# Walking through a minibinder's interface with a DUF4258 protein

Our starting design is a 64-residue, three-helix minibinder, and its target is a DUF4258 domain-containing protein. All the structures and binding effects here come from computation, not from measurement.

Target sequence: MEPTPITDYILTPHAQWELSRRSLSEATIHAILSAPEQRFEVRPGRFVLQSKVVSAHPGKTVLVRVFVDVDRTPAEVVTAYQTSKIAKYWRDDR

Starting design: MSRIKKAILRFLYFLVRILVERDEEELMNEVYDLIRAVSVEHDERRLMRLAREALRMKKKFLNQ

Modelled complex:
Amino acid sequence: MEPTPITDYILTPHAQWELSRRSLSEATIHAILSAPEQRFEVRPGRFVLQSKVVSAHPGKTVLVRVFVDVDRTPAEVVTAYQTSKIAKYWRDDR
Amino acid sequence: MSRIKKAILRFLYFLVRILVERDEEELMNEVYDLIRAVSVEHDERRLMRLAREALRMKKKFLNQ
């Protein structure tokens, strides 16, 4: 069964503030939630949706990880961040 | 929202930020679960129990 895109979601004021602090655009979050390269459940009702993206500085590939609670409607973004430690989080069992 | 609930939520959201920055994913998820429980709780005694749990989690993190 193919993963369902997450298009009905909210960013709480806290999540918006944390994204701004981390220089993550809401457009990036939207793109990942719509078509994640990997998606897995980290606890009941909470998923991580993650994709490799090219960072503007200095053209590096990073992993952007978006945590989202799907046990509510709209879904709620918990937090998101980017990391250069791709091997730590990238799952070979996609 | 009560002043105690606001204070508890401010503390918990601050913990989430720190835990993400410290790469403490499992503990971050546990703290966010507390945020969800506090957000829907109206009873002051139950709110104080949730606050004590949050403090135990902070202490556990500081002892790592």
């Amino acid at each position: 069964m193919e993963p369902t895109p997450i298009t009905d979601y909210i960013l709480t004021p806290h999540a918006q503030w944390e994204l701004s602090r981390r220089s993550l655009s809401e457009a990036t979050i939207h793109a990942i939630l719509s078509a994640p390269e990997q998606r897995f459940e980290v606890r009941p009702g909470r998923f991580v949706l993650q994709s490799k993206v090219v960072s503007a500085h200095p053209g590096k590939t990073v992993l952007v990880r978006v945590f989202v609670d799907v046990d509510r409607t709209p879904a709620e973004v918990v937090t998101a961040y980017q990391t250069s430690k791709i091997a730590k989080y990238w799952r070979d069992d996609r | 929202m009560s002043r105690i609930k606001k204070a508890i939520l401010r503390f918990l959201y601050f913990l989430v930020r720190i835990l993400v920055e410290r790469d403490e994913e499992e503990l971050m998820n546990e703290v966010y679960d507390l945020i969800r429980a506090v957000s829907v709780e109206h009873d002051e005694r139950r709110l104080m129990r949730l606050a004590r749990e949050a403090l135990r989690m902070k202490k556990k993190f500081l002892n790592q």

The binder's first helix lies mainly against a target helix, with binder Y13, R17, V20 and E21 meeting target H14, E18, R21 and R22. In the following loop, binder D23 reaches target K88 and Y89. The second helix crosses the target's strands, where binder M28 and Y32 rest on target F67 and V78, respectively. Opposite charges also meet here: binder D33 pairs with target R43 and R46, and binder R36 with target D69 and D71.

Each variant mutates the best binder so far, called the reference, and is compared with it. The starting design is our first reference.

## 1. S39->R

Here's the takeaway for S39->R: predicted binding improves. Binder S39, on helix 2, makes no lasting contact with the target, whereas the much longer arginine forms a salt bridge with target E76. Binder Y32 now packs against that glutamate too.

The new arginine sits near the like charge of target R72, but binder R36 is no longer close to that residue. The added salt bridge plausibly outweighs any repulsion. We carry S39->R forward into the reference.

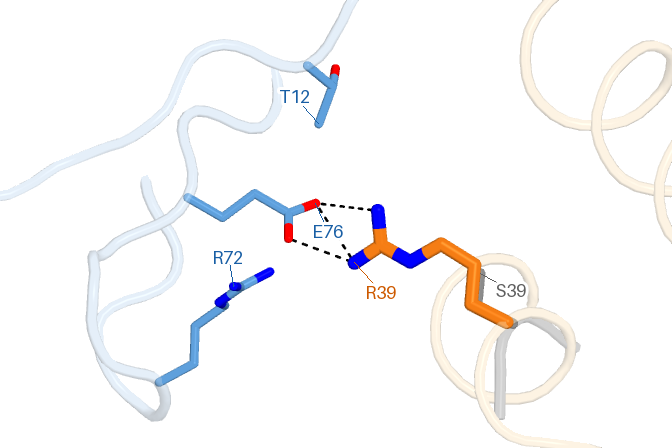
S39->R with target T12, R72 and E76, showing the old side chain in gray, the new one in orange and target residues in blue. Only one of the repeated predictions is pictured each time, with dashes for its possible hydrogen bonds; a bond that most other predictions lack is treated as absent in the text.

## 2. I35->A

I35->A in the binder, compared with the reference, produces much looser predicted binding. Neither side chain at this helix 2 position has a steady target contact, so the effect looks indirect. Elsewhere, binder R17 gives up its salt bridge to target E18 and its packing on E18 and R21, and leans on target W17. Binder D23 gains contacts with target K85 and K88.

One reasonable inference is that isoleucine's bulk supports the binder's own helical packing, and that trimming it shifts the interface. We keep I35.

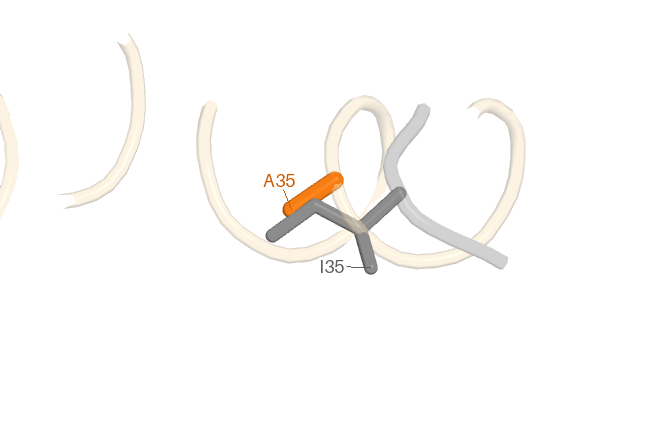
I35->A, with no target residue near enough to be drawn.

## 3. V20->I

With V20->I, modelled binding comes out weaker than for the reference. Binder V20, on helix 1, nestles against target R22 and Y81. Isoleucine keeps Y81 but trades R22 for target T79, while binder Y32 loses its packing against target E76.

Both side chains are hydrophobic and branch close to the backbone, but isoleucine has an extra carbon. That may be more than this spot comfortably holds, and valine stays.

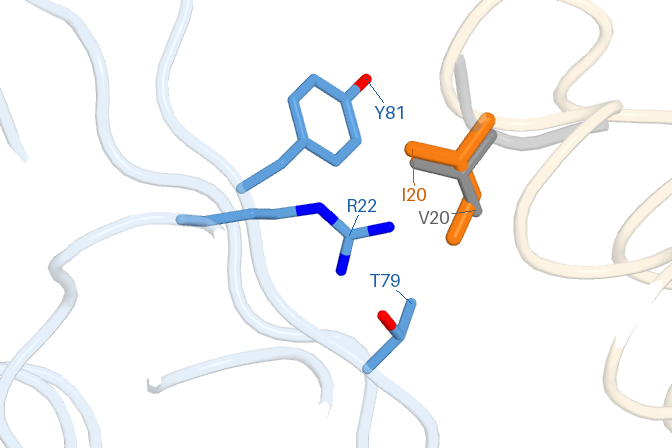
V20->I beside target R22, T79 and Y81.

## 4. N29->M

The binder bearing N29->M is predicted to stick to the target far worse than the reference. Binder N29, on helix 2, lies against target R43 and hydrogen-bonds to target R46. Methionine extends the packing to target R46 and F67 and retains the backbone hydrogen bond, but loses the side-chain one.

Binder D23 and Y32 pick up contacts, yet binder R17 lets go of target E18, and binder V20 of target Y81. Extra hydrophobic contact apparently cannot repay the lost polar bond and the disturbance along helix 1. The reference keeps N29.

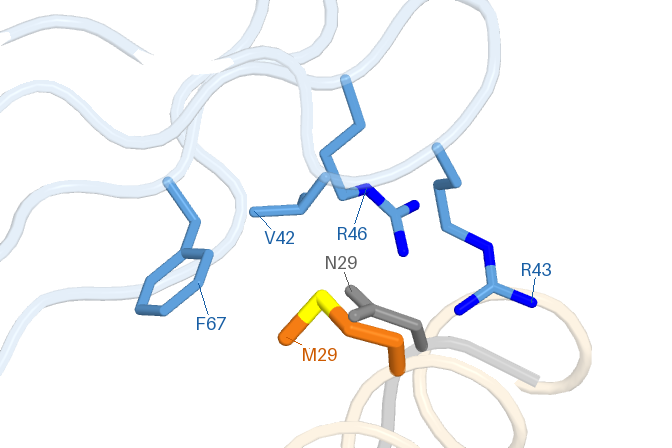
N29->M among target V42, R43, R46 and F67.

## 5. V16->L

The takeaway for V16->L is that computed binding improves. Binder V16, on helix 1, only grazes target H14, and leucine instead brushes target V78.

Such faint contacts do not explain the gain. Leucine generally suits a helix better than valine does, and its shape may fit this position better, but both ideas are conjecture. The reference now carries V16->L/S39->R.

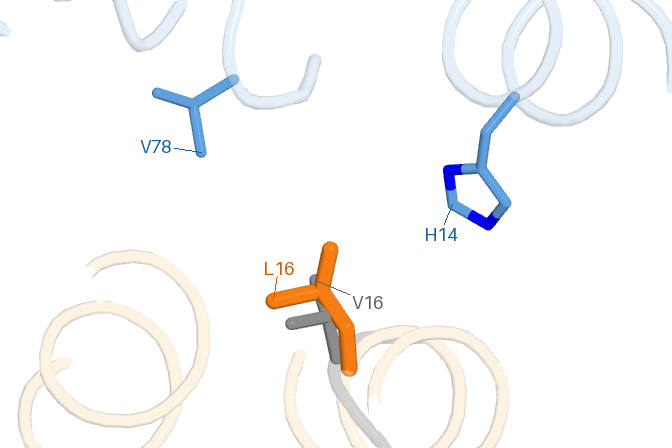
V16->L near target H14 and V78.

## 6. R17->V

Compared with the reference, R17->V produces roughly equivalent predicted binding. On helix 1, binder R17 packs against target E18 and R21, forming a salt bridge with the first while sharing the second's positive charge. Valine gives all this up and rests on target W17, and binder V20 adds a contact with target T79.

Losing an attraction, shedding a repulsion and gaining hydrophobic packing seem to cancel out. With no clear gain, R17 remains.

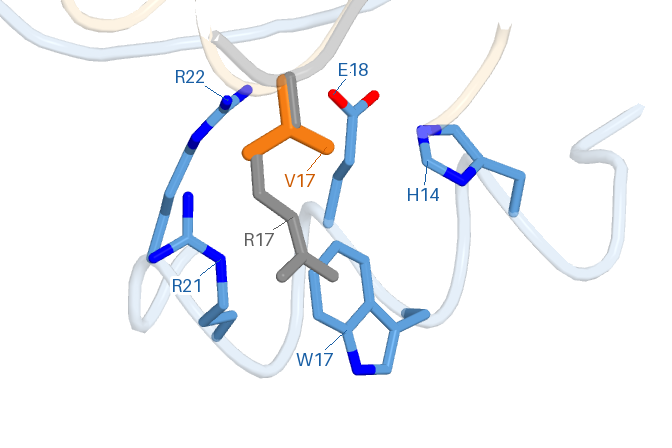
R17->V with target H14, W17, E18, R21 and R22.

## 7. V20->I

With V20->I, now made alongside L16, predicted binding again comes out weaker than for the reference. This time isoleucine preserves valine's contacts with target R22 and Y81 and adds target T79. Binder R17 also gains packing against target W17.

Losing R22 therefore cannot explain both isoleucine results, and more contact does not necessarily mean a better fit. The smaller valine probably matches the available space better, and we retain it.

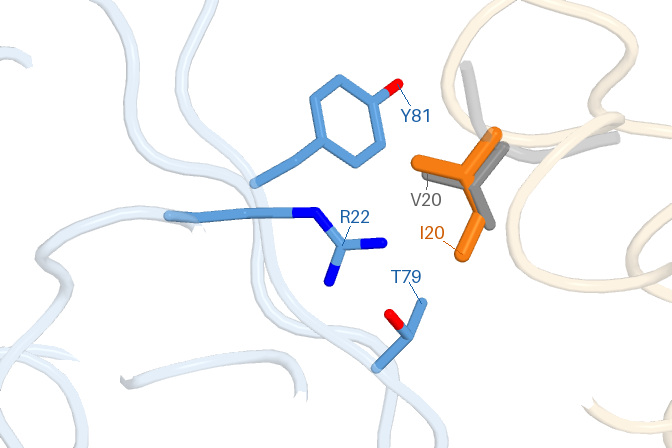
V20->I in the L16 background, beside target R22, T79 and Y81.

## 8. R56->E

The binder bearing R56->E is expected to hold the target about as well as the reference. Position 56 is on helix 3, and neither arginine nor glutamate there engages the target in a sustained way. Even a charge reversal has little effect, presumably because it lies away from the interface. The mutation is not carried forward.

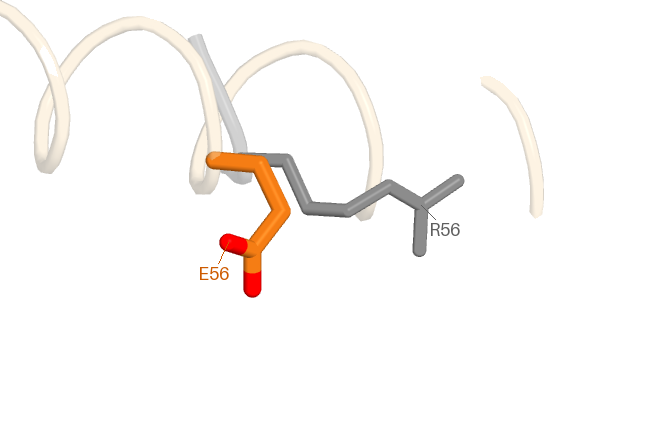
R56->E, with no target residue close enough to show.

## 9. L16->I

Here's the takeaway for L16->I: modelled binding deteriorates sharply. Leucine's light touch on target V78 disappears, and binder V20, one helical turn along, loses its packing against target R22.

Leucine and isoleucine are isomers, so this points to shape rather than size. Isoleucine and valine both branch at the beta carbon, and both fare worse than leucine here. Branching so near the backbone may unsettle helix 1, although the contacts alone do not account for so large a drop. L16 stays.

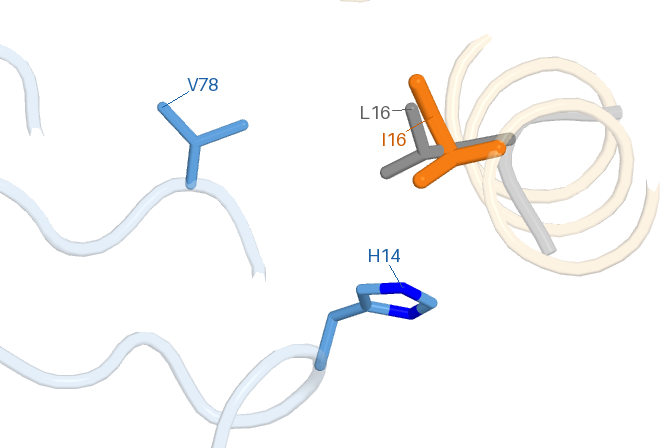
L16->I near target H14 and V78.

## 10. R39->T

R39->T produces far looser computed binding than the reference shows. Threonine is short and uncharged, so it cannot reproduce the salt bridge from binder R39 to target E76. The variant cannot be placed reliably on the target, leaving no new contacts to interpret.

The missing salt bridge may be only part of the story, since the starting design docks with serine here. Threonine's poor fit to helices could add to the cost. We keep R39.

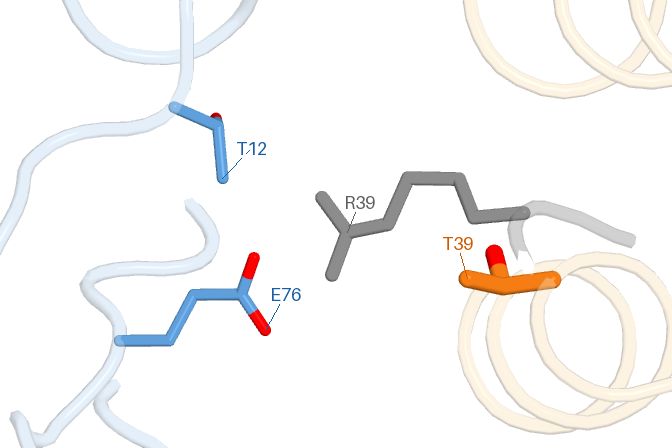
R39->T with target T12 and E76.

## 11. E25->D

With E25->D, binding is predicted to come out weaker than for the reference. Binder E25, early in helix 2, forms a salt bridge with target R65 and lies against target F67. Aspartate, one carbon shorter, keeps the salt bridge and hydrogen-bonds to target Y81, but loses F67.

Gains elsewhere, including salt bridges from binder D23 to target K85 and binder E26 to target R43, do not compensate. Glutamate's length seems to matter because it supplies packing along with charge. E25 is retained.

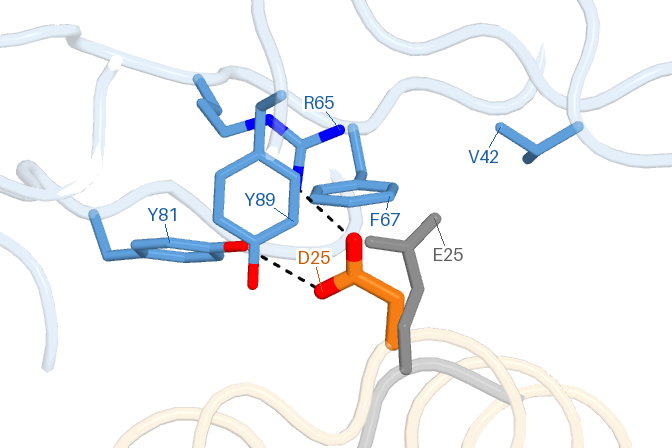
E25->D among target V42, R65, F67, Y81 and Y89.

## 12. R39->Y

The binder bearing R39->Y is predicted to stick far worse than the reference. Tyrosine is large but has no positive charge to offer target E76, and no trustworthy bound arrangement emerges.

Bulk alone appears to be no substitute for arginine. Its advantage over serine, threonine and tyrosine suggests that this position benefits from flexible reach ending in a positive charge. The reference is unchanged.

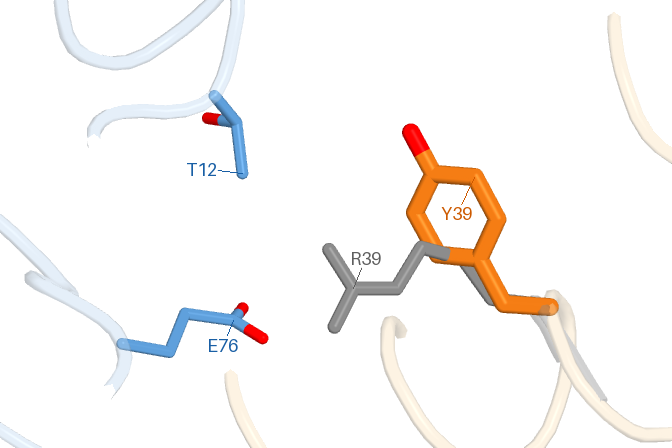
R39->Y laid onto the reference's pose, with target T12 and E76.

## 13. D23->Y

For D23->Y, the takeaway is a steep fall in predicted binding. Binder D23, in the loop between helices 1 and 2, forms a salt bridge with target K88 and a hydrogen bond with target Y89. With tyrosine, the binder's placement is too uncertain to read contacts from.

A bulky neutral ring cannot supply the charge pairing, and it may also disrupt a tight turn, where aspartate is often at home. We keep D23.

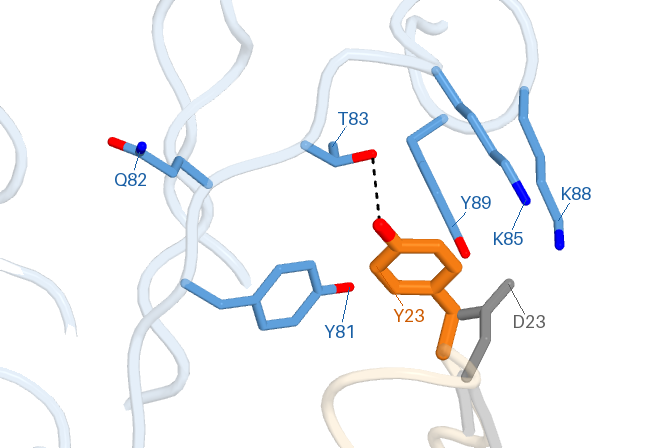
D23->Y with target Y81, Q82, T83, K85, K88 and Y89.

## 14. N29->H

Set against the reference, N29->H gives about equivalent modelled binding. Histidine preserves asparagine's packing on target R43 and its backbone and side-chain hydrogen bonding to target R46. It also adds packing against target V42, R46 and F67.

Compare methionine, which likewise adds packing but loses the side-chain hydrogen bond. Together, these variants suggest that polar bonding matters more here than extra surface contact. N29 stays in the reference.

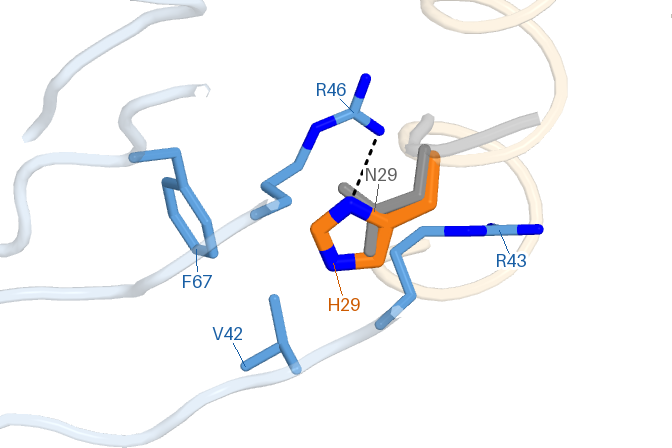
N29->H among target V42, R43, R46 and F67.

## 15. E26->A

With E26->A, computed binding comes out about equal to that of the reference. Binder E26, on helix 2, forms a salt bridge with target R43 in the starting design, but hardly reaches it in the current reference. Alanine makes no stable target contact.

There is probably little to lose, especially as binder D33 already pairs with that arginine. The mutation is not adopted.

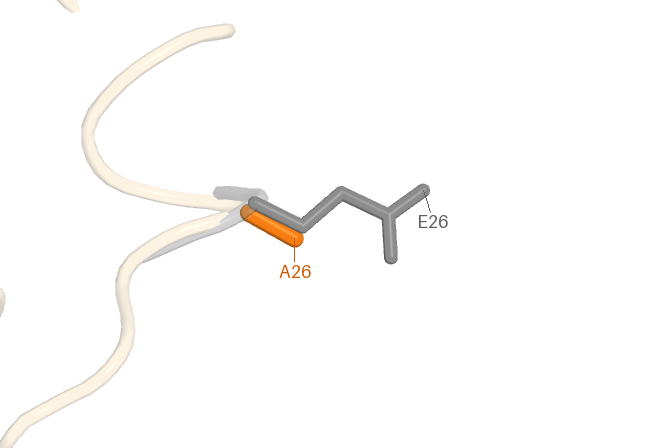
E26->A, with no target residue within drawing range.

## 16. D33->N

The binder bearing D33->N is expected to grip the target far less well than the reference. Binder D33, in the middle of helix 2, packs against target R43 and forms salt bridges with target R43 and R46. The asparagine variant has no dependable docked position.

Because asparagine is nearly the same size and shape as aspartate, the lost negative charge is the likeliest cause. D33 is kept.

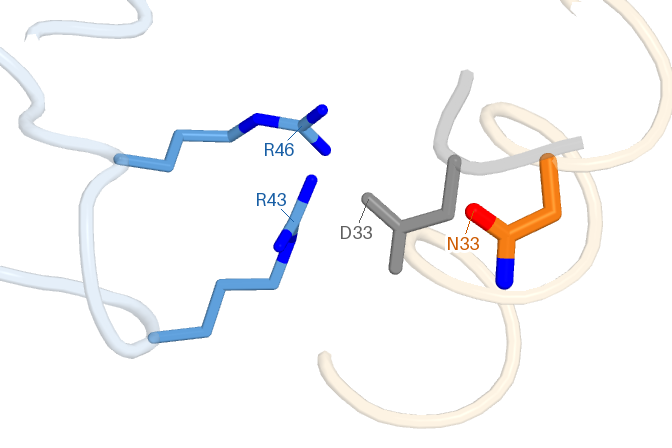
D33->N beside target R43 and R46.

## The final design and what this target wants

The best design carries V16->L/S39->R. It is predicted to bind far better than the starting design, and its interface is modelled with confidence.

Final design: MSRIKKAILRFLYFLLRILVERDEEELMNEVYDLIRAVRVEHDERRLMRLAREALRMKKKFLNQ

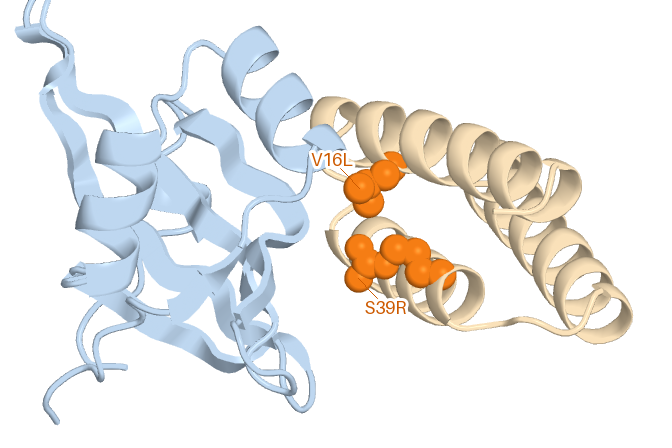
The whole final complex, with the target in pale blue, the binder in pale orange and the side chains from V16->L/S39->R as orange spheres.

The predictions favor a binder whose second helix matches the charges across the target's strands. That means a negative D33 facing target R43 and R46, a long positive R39 reaching target E76, and an E25 long enough to meet both target R65 and F67. Binder position 29 suits a hydrogen-bonding side chain, asparagine or histidine, and the loop suits the small acidic D23 beside target K88 and Y89. Binder Y13, E21, M28, Y32 and R36 also form the modelled interface, though no variant tests them.

At the binder's hydrophobic positions, the predictions favor particular shapes: leucine at 16, valine at 20 and isoleucine over alanine at 35, probably as internal support. Positions 17, 26 and 56 tolerate the mutations tried. The changes they disfavor are removing the charge at 23, 33 or 39, putting methionine at 29, shortening 25 or 35, enlarging 20 and using a beta-branched residue at 16.